Client: The target is the SEA domain of human transmembrane protease serine 11A.

Target sequence: KKEYYHGSFKILDPQINNNFGQSNTYQLKDLRETTENLVDEIFIDSAWKKNYIKNQVVRLTPEEDGVKVDVIMVFQFPSTEQRAVREKKIQSILNQKIRNLRALPINASSVQVNAMSS

Starting nanobody, numbered sequentially: QVQLVESGGGLVQAGGSLRLSCAASGFNVSSKGMAWFRRAPGKEREFVAAIFPPLGSTYYTDSVKGRFTISRDHAKNTVSLQMNSLRPEDTAVYYCARIKGVAIDFGEEDGAYWGQGTRVTVSA

The two are predicted to dock like this:
């Protein structure tokens, strides 16, 4: 049964106005694609690779020193009865993997994960 | 299918410069981590430089910092390595690779796809 989780985190970029404020079509697409690929890799490289289905970045919001990302992550589990436990495990996996990323400088303390209503 | 083709290798005198290019097909370099590795005669392949799109974060092994510059061209779908102040110890076959975004140590095992390599020889 599919379960949907909303995640948010902040990518740190001191030059955000230079990188994000130009003609944004391909830079936005590149950041969205990079972020989606990284989230895929995080869960495929985890104990939950068999439960992980996909993710989609649904919003990129420029802020003073970075970009806030909103992402929907999709997992498959036998039932929804343990969603609160799964929410915390997903956040833990994200925190562990994001803390050491070289590809994107993400503020690890900004990671939030919430199960979505059915 | 993913292909990486390096070019630009050759013979150069110490102190000289050389620019390597890696043409990618089958994927957008703007969505993946890209790196250069090198293998000197009798040695294992070692990390040289990496770039992660779209923010352009770059990483270099200590021995090339300040001398080498990795860059990419989104429109041409290429990754380049500008090598300045070359030394004889830079002599190696240089490989372009696509690497995992979760890579931490930039080991050979972090490469998912590899080019065939381009030979660089730096004479004293």
């Amino acid at each position: 049964k599919k379960e949907y989780y909303h995640g948010s985190f902040k990518i740190l970029d001191p030059q955000i106005n230079n990188n994000f404020g130009q003609s944004n079509t391909y830079q936005l697409k590149d950041l969205r694609e990079t972020t989606e690929n990284l989230v895929d890799e995080i869960f495929i490289d985890s104990a939950w690779k068999k439960n992980y289905i996909k993710n989609q970045v649904v919003r990129l919001t420029p802020e003073e020193d970075g970009v806030k990302v909103d992402v929907i992550m999709v997992f498959q589990f036998p039932s929804t009865e343990q969603r609160a436990v799964r929410e915390k495990k997903i956040q833990s996996i994200l925190n562990q993997k994001i803390r050491n990323l070289r590809a994107l400088p993400i503020n690890a303390s900004s990671v939030q994960v919430n199960a979505m209503s059915s | 299918q993913v292909q990486l083709v390096e070019s630009g290798g050759g013979l150069v005198q110490a102190g000289g410069s050389l620019r390597l290019s890696c043409a990618a097909s089958g994927f957008n370099v703007s969505s993946k981590g890209m790196a250069w590795f090198r293998r000197a005669p009798g040695k294992e392949r070692e990390f040289v430089a990496a770039i992660f799109p779209p923010l352009g974060s770059t990483y270099y092994t200590d021995s090339v910092k300040g001398r080498f510059t990795i860059s990419r061209d989104h429109a041409k779908n290429t990754v380049s390595l500008q090598m300045n102040s070359l030394r004889p110890e830079d002599t190696a076959v240089y490989y372009c690779a696509r690497i995992k975004g979760v890579a931490i140590d930039f080991g050979e095992e972090d490469g998912a796809y590899w080019g065939q390599g381009t030979r660089v020889t730096v004479s004293a």

Consultant: Every structure and effect on binding described here comes from computation, not experiment.

Client: Is complex formation favoured or disfavoured by P54K, in the binder's CDR2?

Consultant: Neither; the predictions are equally poor. With proline or lysine, the binder cannot be placed reliably on the target, so there are no contacts to interpret. The starting design remains the incumbent.

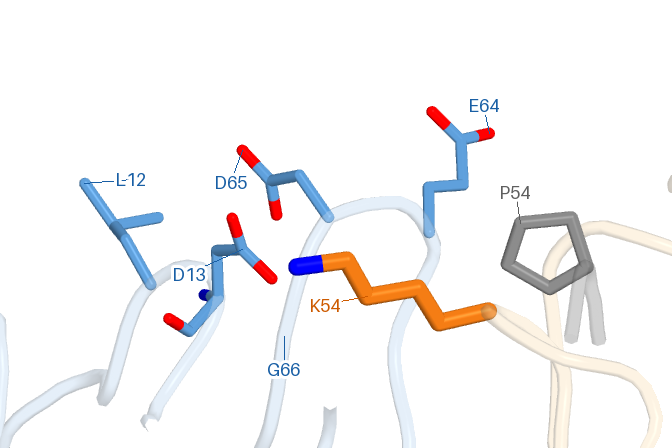
P54K near target L12, D13 and E64, with the old binder overlaid on the new pose, the old side chain gray, the new orange and target residues blue. These views use one predicted model apiece and draw its polar contacts as dashes; the discussion ignores those that don't recur across predictions.

Client: How does K32R, in CDR1, affect the thermodynamic favourability of binding?

Consultant: It goes up sharply in the prediction. The binder now adopts a defined pose, with R32 lying against target N37 and forming a salt bridge with target E41. Arginine's broad, charged tip may span these helix residues better than lysine's. This mutant becomes the incumbent.

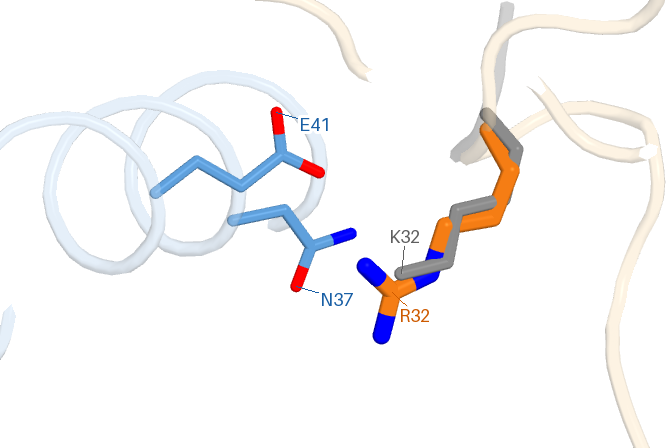
K32R with target N37 and E41.

Client: With I104E, in CDR3, does the binder become less sticky toward the target?

Consultant: Yes, it is predicted to be less sticky. Glutamate keeps the backbone hydrogen bond to target R102 and adds a bond to target N100. Despite other gains, binder Y59 loses its hold on target R102, and binder P54 leaves target L31. Those losses may outweigh the new contacts, and I104 stays.

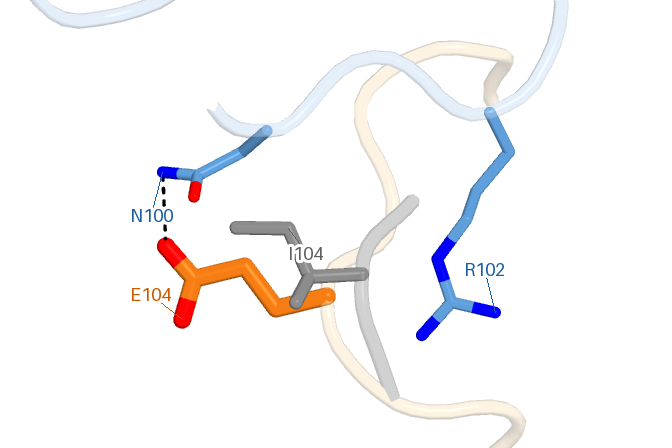
I104E with target N100 and R102.

Client: After S31H/P54E/G101H, one substitution in each CDR, how well does it bind?

Consultant: Far less well, the prediction suggests. In the incumbent, binder S31 meets target E33 and N37, P54 rests on target D30, L31 and T34, and G101 makes a backbone hydrogen bond to target E41. The mutant has no dependable pose. Glutamate beside target D30 could be repelled, but either histidine might also be responsible. The incumbent stands.

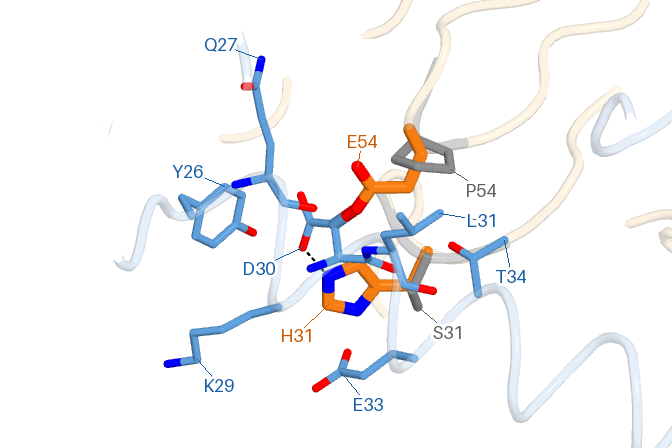
P54E and S31H with target D30, L31, E33 and T34.

Client: With G101L/V102T/I104T, all in CDR3, is binding tightened or loosened?

Consultant: Greatly tightened, as modelled. Binder L101 keeps glycine's backbone bond to target E41 and adds packing against target N37, L38, E41 and A103. Binder T102 retains only valine's contact with the target's own L101, giving up target E41, I42 and D45. Binder T104 keeps the backbone bond to target R102 and picks up target N100. Leucine filling space along the helix is a plausible cause, though no mutant isolates it. All three carry forward.

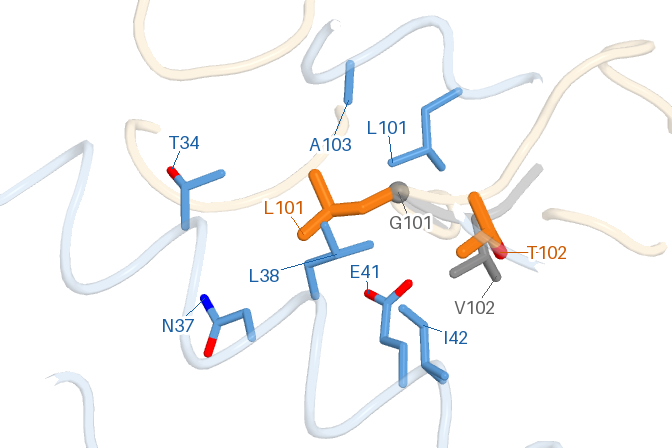
G101L and V102T with target N37, L38, E41, L101 and A103.

Client: True or false: P53I/Y59D/T102D, spanning CDR2 and CDR3, binds about as well as the incumbent?

Consultant: False; it is predicted to bind far worse. Previously, binder P53 touched target T34, Y59 lay against target R102 and hydrogen-bonded to its backbone, and T102 touched target L101. Now no reliable pose emerges. Losing the tyrosine, reshaping CDR2 or bringing aspartate near an acidic helix could each contribute. None is kept.

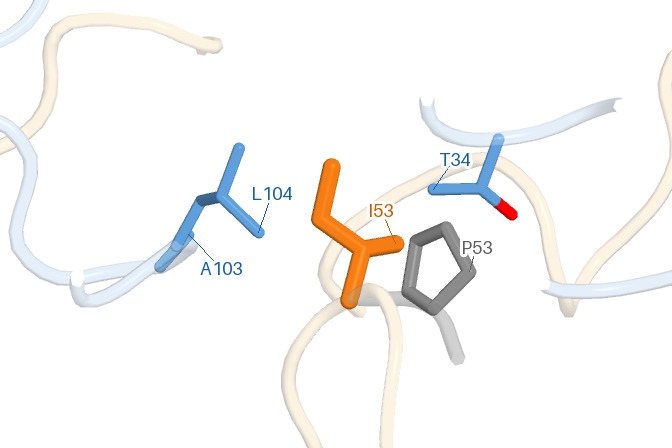
P53I with target T34, A103 and L104.

Client: Does S31H/P53M/P54M favour or disfavour complex formation?

Consultant: Neither; predicted binding is about the same. Binder H31 hydrogen-bonds to target D30 and E33, where serine's side chain reached E33 and N37. Binder M53 loses proline's contact with target T34, while M54 keeps target L31 and trades target L104 for Q27, D30 and T34. Gains and losses may cancel, and the incumbent stays.

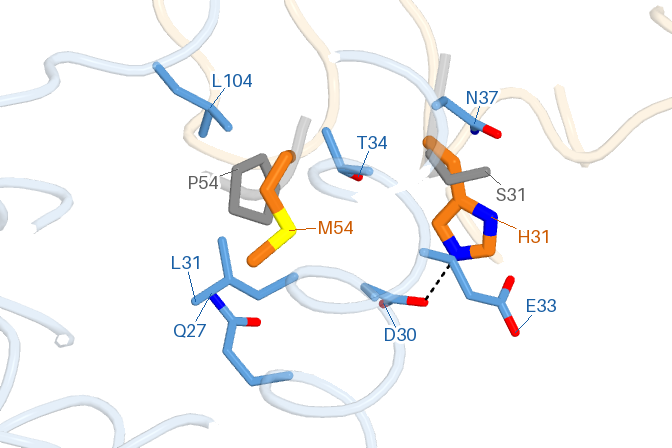
S31H and P54M with target Q27, D30, L31, E33 and T34.

Client: What happens to the favourability of binding with S31I/S57I/D105T, across all three CDRs?

Consultant: It goes up, by the computation. Binder I31 exchanges serine's side-chain hydrogen bonds for packing against target D30 and E33, keeping the backbone bond to target N37. Binder I57 reaches target P105, where serine had no steady partner, and binder L55 gains target L104 and P105. Binder position 105 makes no lasting contact before or after. Added nonpolar contact may explain the gain, which comes despite binder R32 losing its salt bridge. This is the new incumbent.

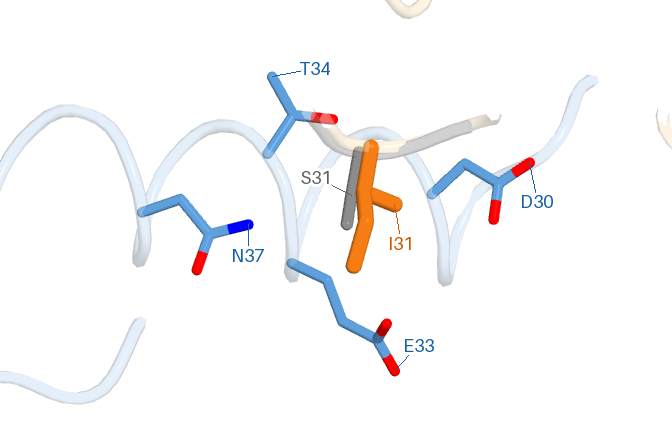
S31I with target D30, E33, T34 and N37.

Client: Does S30K/I31F/R32Y, all in CDR1, make the binder less sticky?

Consultant: Yes, less sticky in the prediction. Binder K30 turns a hydrogen bond with target D30 into a salt bridge, and F31 and Y32 keep their predecessors' partners. Farther away, binder K100 loses its salt bridge to target D45. These contacts do not clearly explain the decline. The incumbent holds.

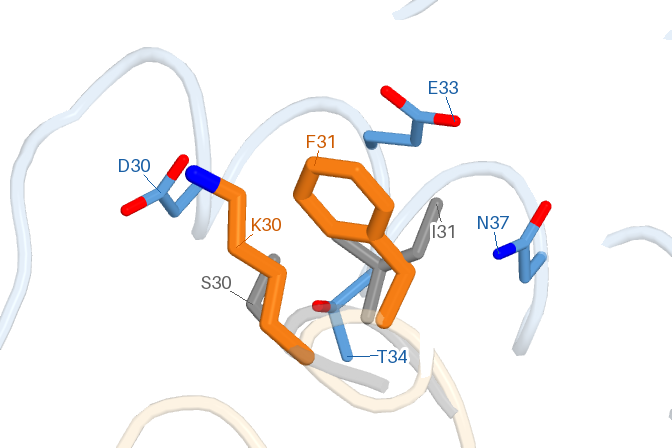
I31F and S30K with target D30, E33, T34 and N37.

Client: How well does it bind after P53L/I57Y/Y59E, all in CDR2?

Consultant: Probably less well, going by the model. Binder L53 only grazes target T34, while Y57 keeps target P105 and adds a hydrogen bond to the backbone of target L12. Binder E59 gains a salt bridge with target R102 but loses tyrosine's bond to that residue's backbone. Binder I31 and R32 also let go of target N37, so the new polar contacts may come at the cost of fit along the helix. Nothing carries forward.

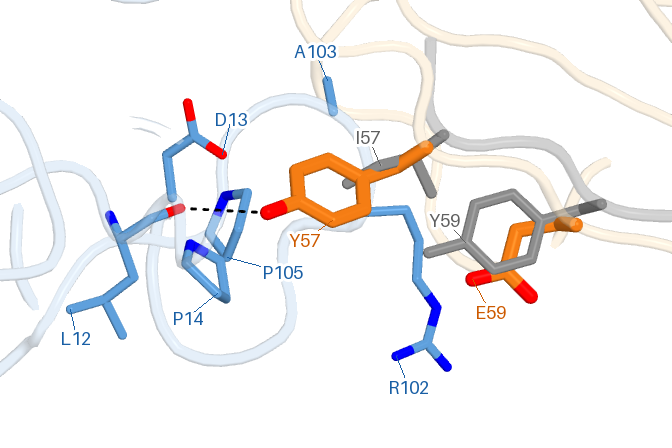
I57Y and Y59E with target L12, R102 and P105.

Client: Does N28T/I31T/G111V tighten or loosen binding?

Consultant: Seemingly neither, as computed. In CDR1, T31 adds hydrogen bonds to target E33 and N37 and contact with target T34, while T28 just brushes target E33. Binder position 111, in CDR3, has no steady partner either way. Binder R32 regains its salt bridge, but P54 and L55 shed some packing, perhaps offsetting the gains. The incumbent remains.

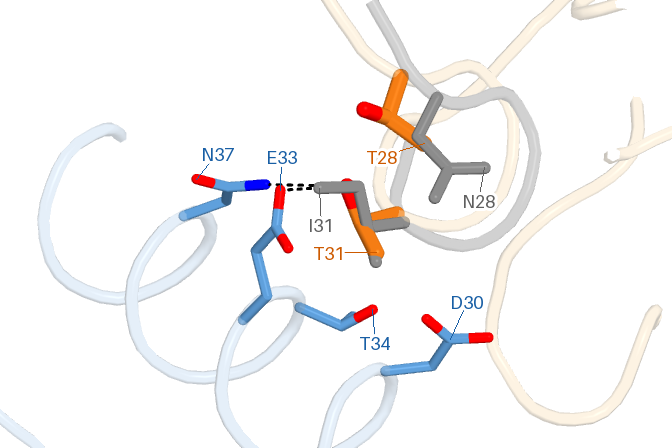
I31T and N28T with target D30, E33, T34 and N37.

Client: Claim: the CDR3 mutant K100S and the incumbent bind about equally. True or false?

Consultant: False; the mutant is expected to bind slightly worse. Lysine's salt bridge to target D45 gives way to serine's hydrogen bond to target E41. Binder L101 loses target T34 and T102 loses its backbone bond to target E41, although binder R32 now pairs with that glutamate. The lysine seems modestly useful here, and it stays.

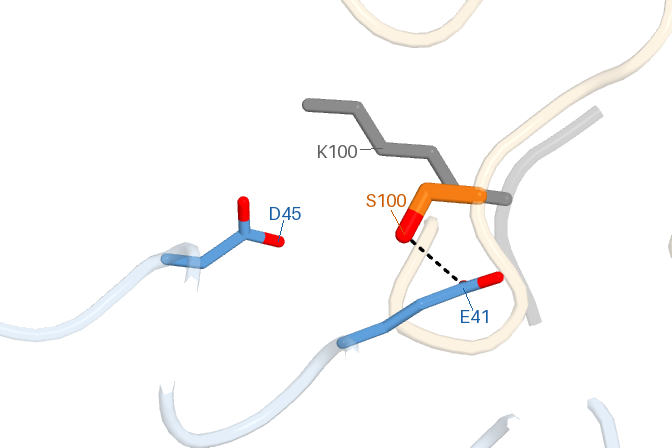
K100S with target E41 and D45.

Client: Is complex formation favoured or disfavoured by N28T/I31T/T105R?

Consultant: Neither, according to the prediction. Binder R105, like the threonine it replaces, finds no steady partner. Binder T31 adds a hydrogen bond to target E33, which T28 skims, and R32 bonds to target N37 and E41. Against that, binder P54 and L101 lose target T34, and I57 loses target P105. The trade appears even, leaving the incumbent in place.

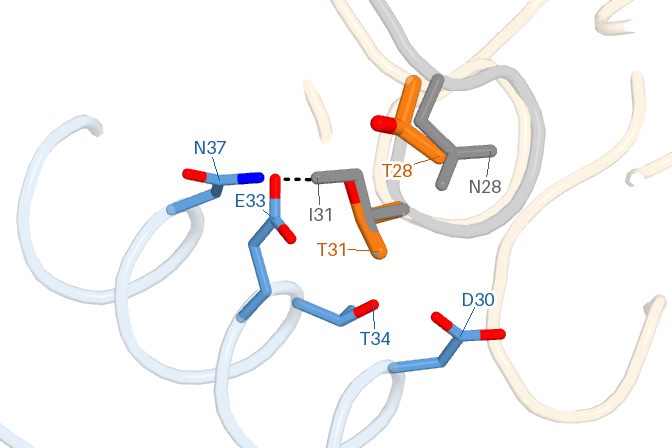
I31T and N28T with target D30, E33, T34 and N37.

Client: How is the favourability of binding affected by I31T/P53S/I99L?

Consultant: It is essentially unaffected in the model. The backbone bond from binder position 31 moves from target N37 to T34, which binder S53 touches more lightly than proline does. Binder position 99, in CDR3, has no stable contact in either form. Binder R32 regains its salt bridge as K100 loses its own, possibly balancing out. The incumbent is retained.

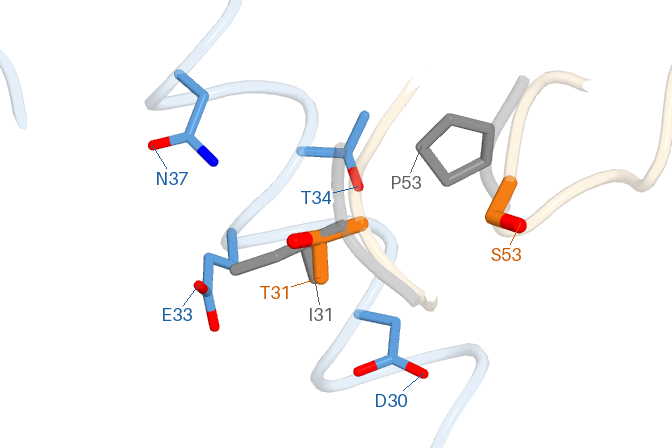
I31T and P53S with target D30, E33, T34 and N37.

Client: Which design ranks best overall?

Consultant: The one carrying S31I/K32R/S57I/G101L/V102T/I104T/D105T. It has a confidently modelled interface and is predicted to bind far better than the start.

Its sequence: QVQLVESGGGLVQAGGSLRLSCAASGFNVSIRGMAWFRRAPGKEREFVAAIFPPLGITYYTDSVKGRFTISRDHAKNTVSLQMNSLRPEDTAVYYCARIKLTATTFGEEDGAYWGQGTRVTVSA

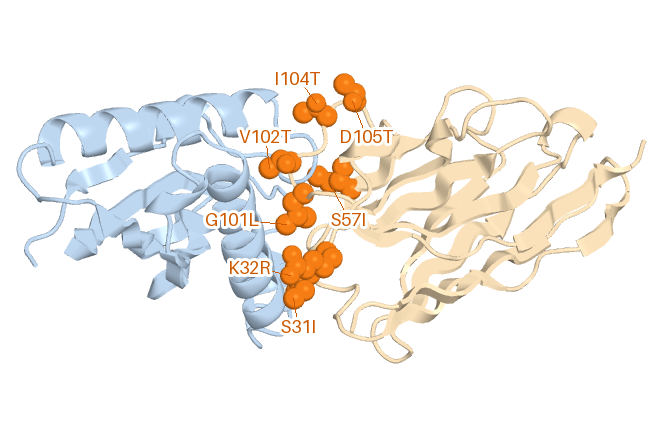
The whole final complex, target pale blue and binder pale orange, with side chains that differ from the start as orange spheres.

Client: What does this target want from a binder?

Consultant: The predictions favour covering two target surfaces: the acidic helical stretch from D30 to D45, and the segment from N100 to P105.

Along the helix, they favour arginine over lysine at binder position 32, though its salt bridge is dispensable, and mildly favour lysine at 100, facing target D45. Binder L101 supplies broad packing, supported by backbone hydrogen bonds from 31, 101 and 102. On the second surface, they favour nonpolar binder side chains at 55 and 57 against target P105, with binder Y59, T104 and F106 around target R102. Binder positions 31 and 53 tolerate some variety.

They argue against glutamate at binder position 104 and, less certainly because other substitutions accompany them, acidic residues at 54, 59 and 102, histidine at 101, or paired aromatics at 31 and 32. Extra hydrogen bonds and salt bridges tend to bring no predicted benefit when existing packing is lost in exchange.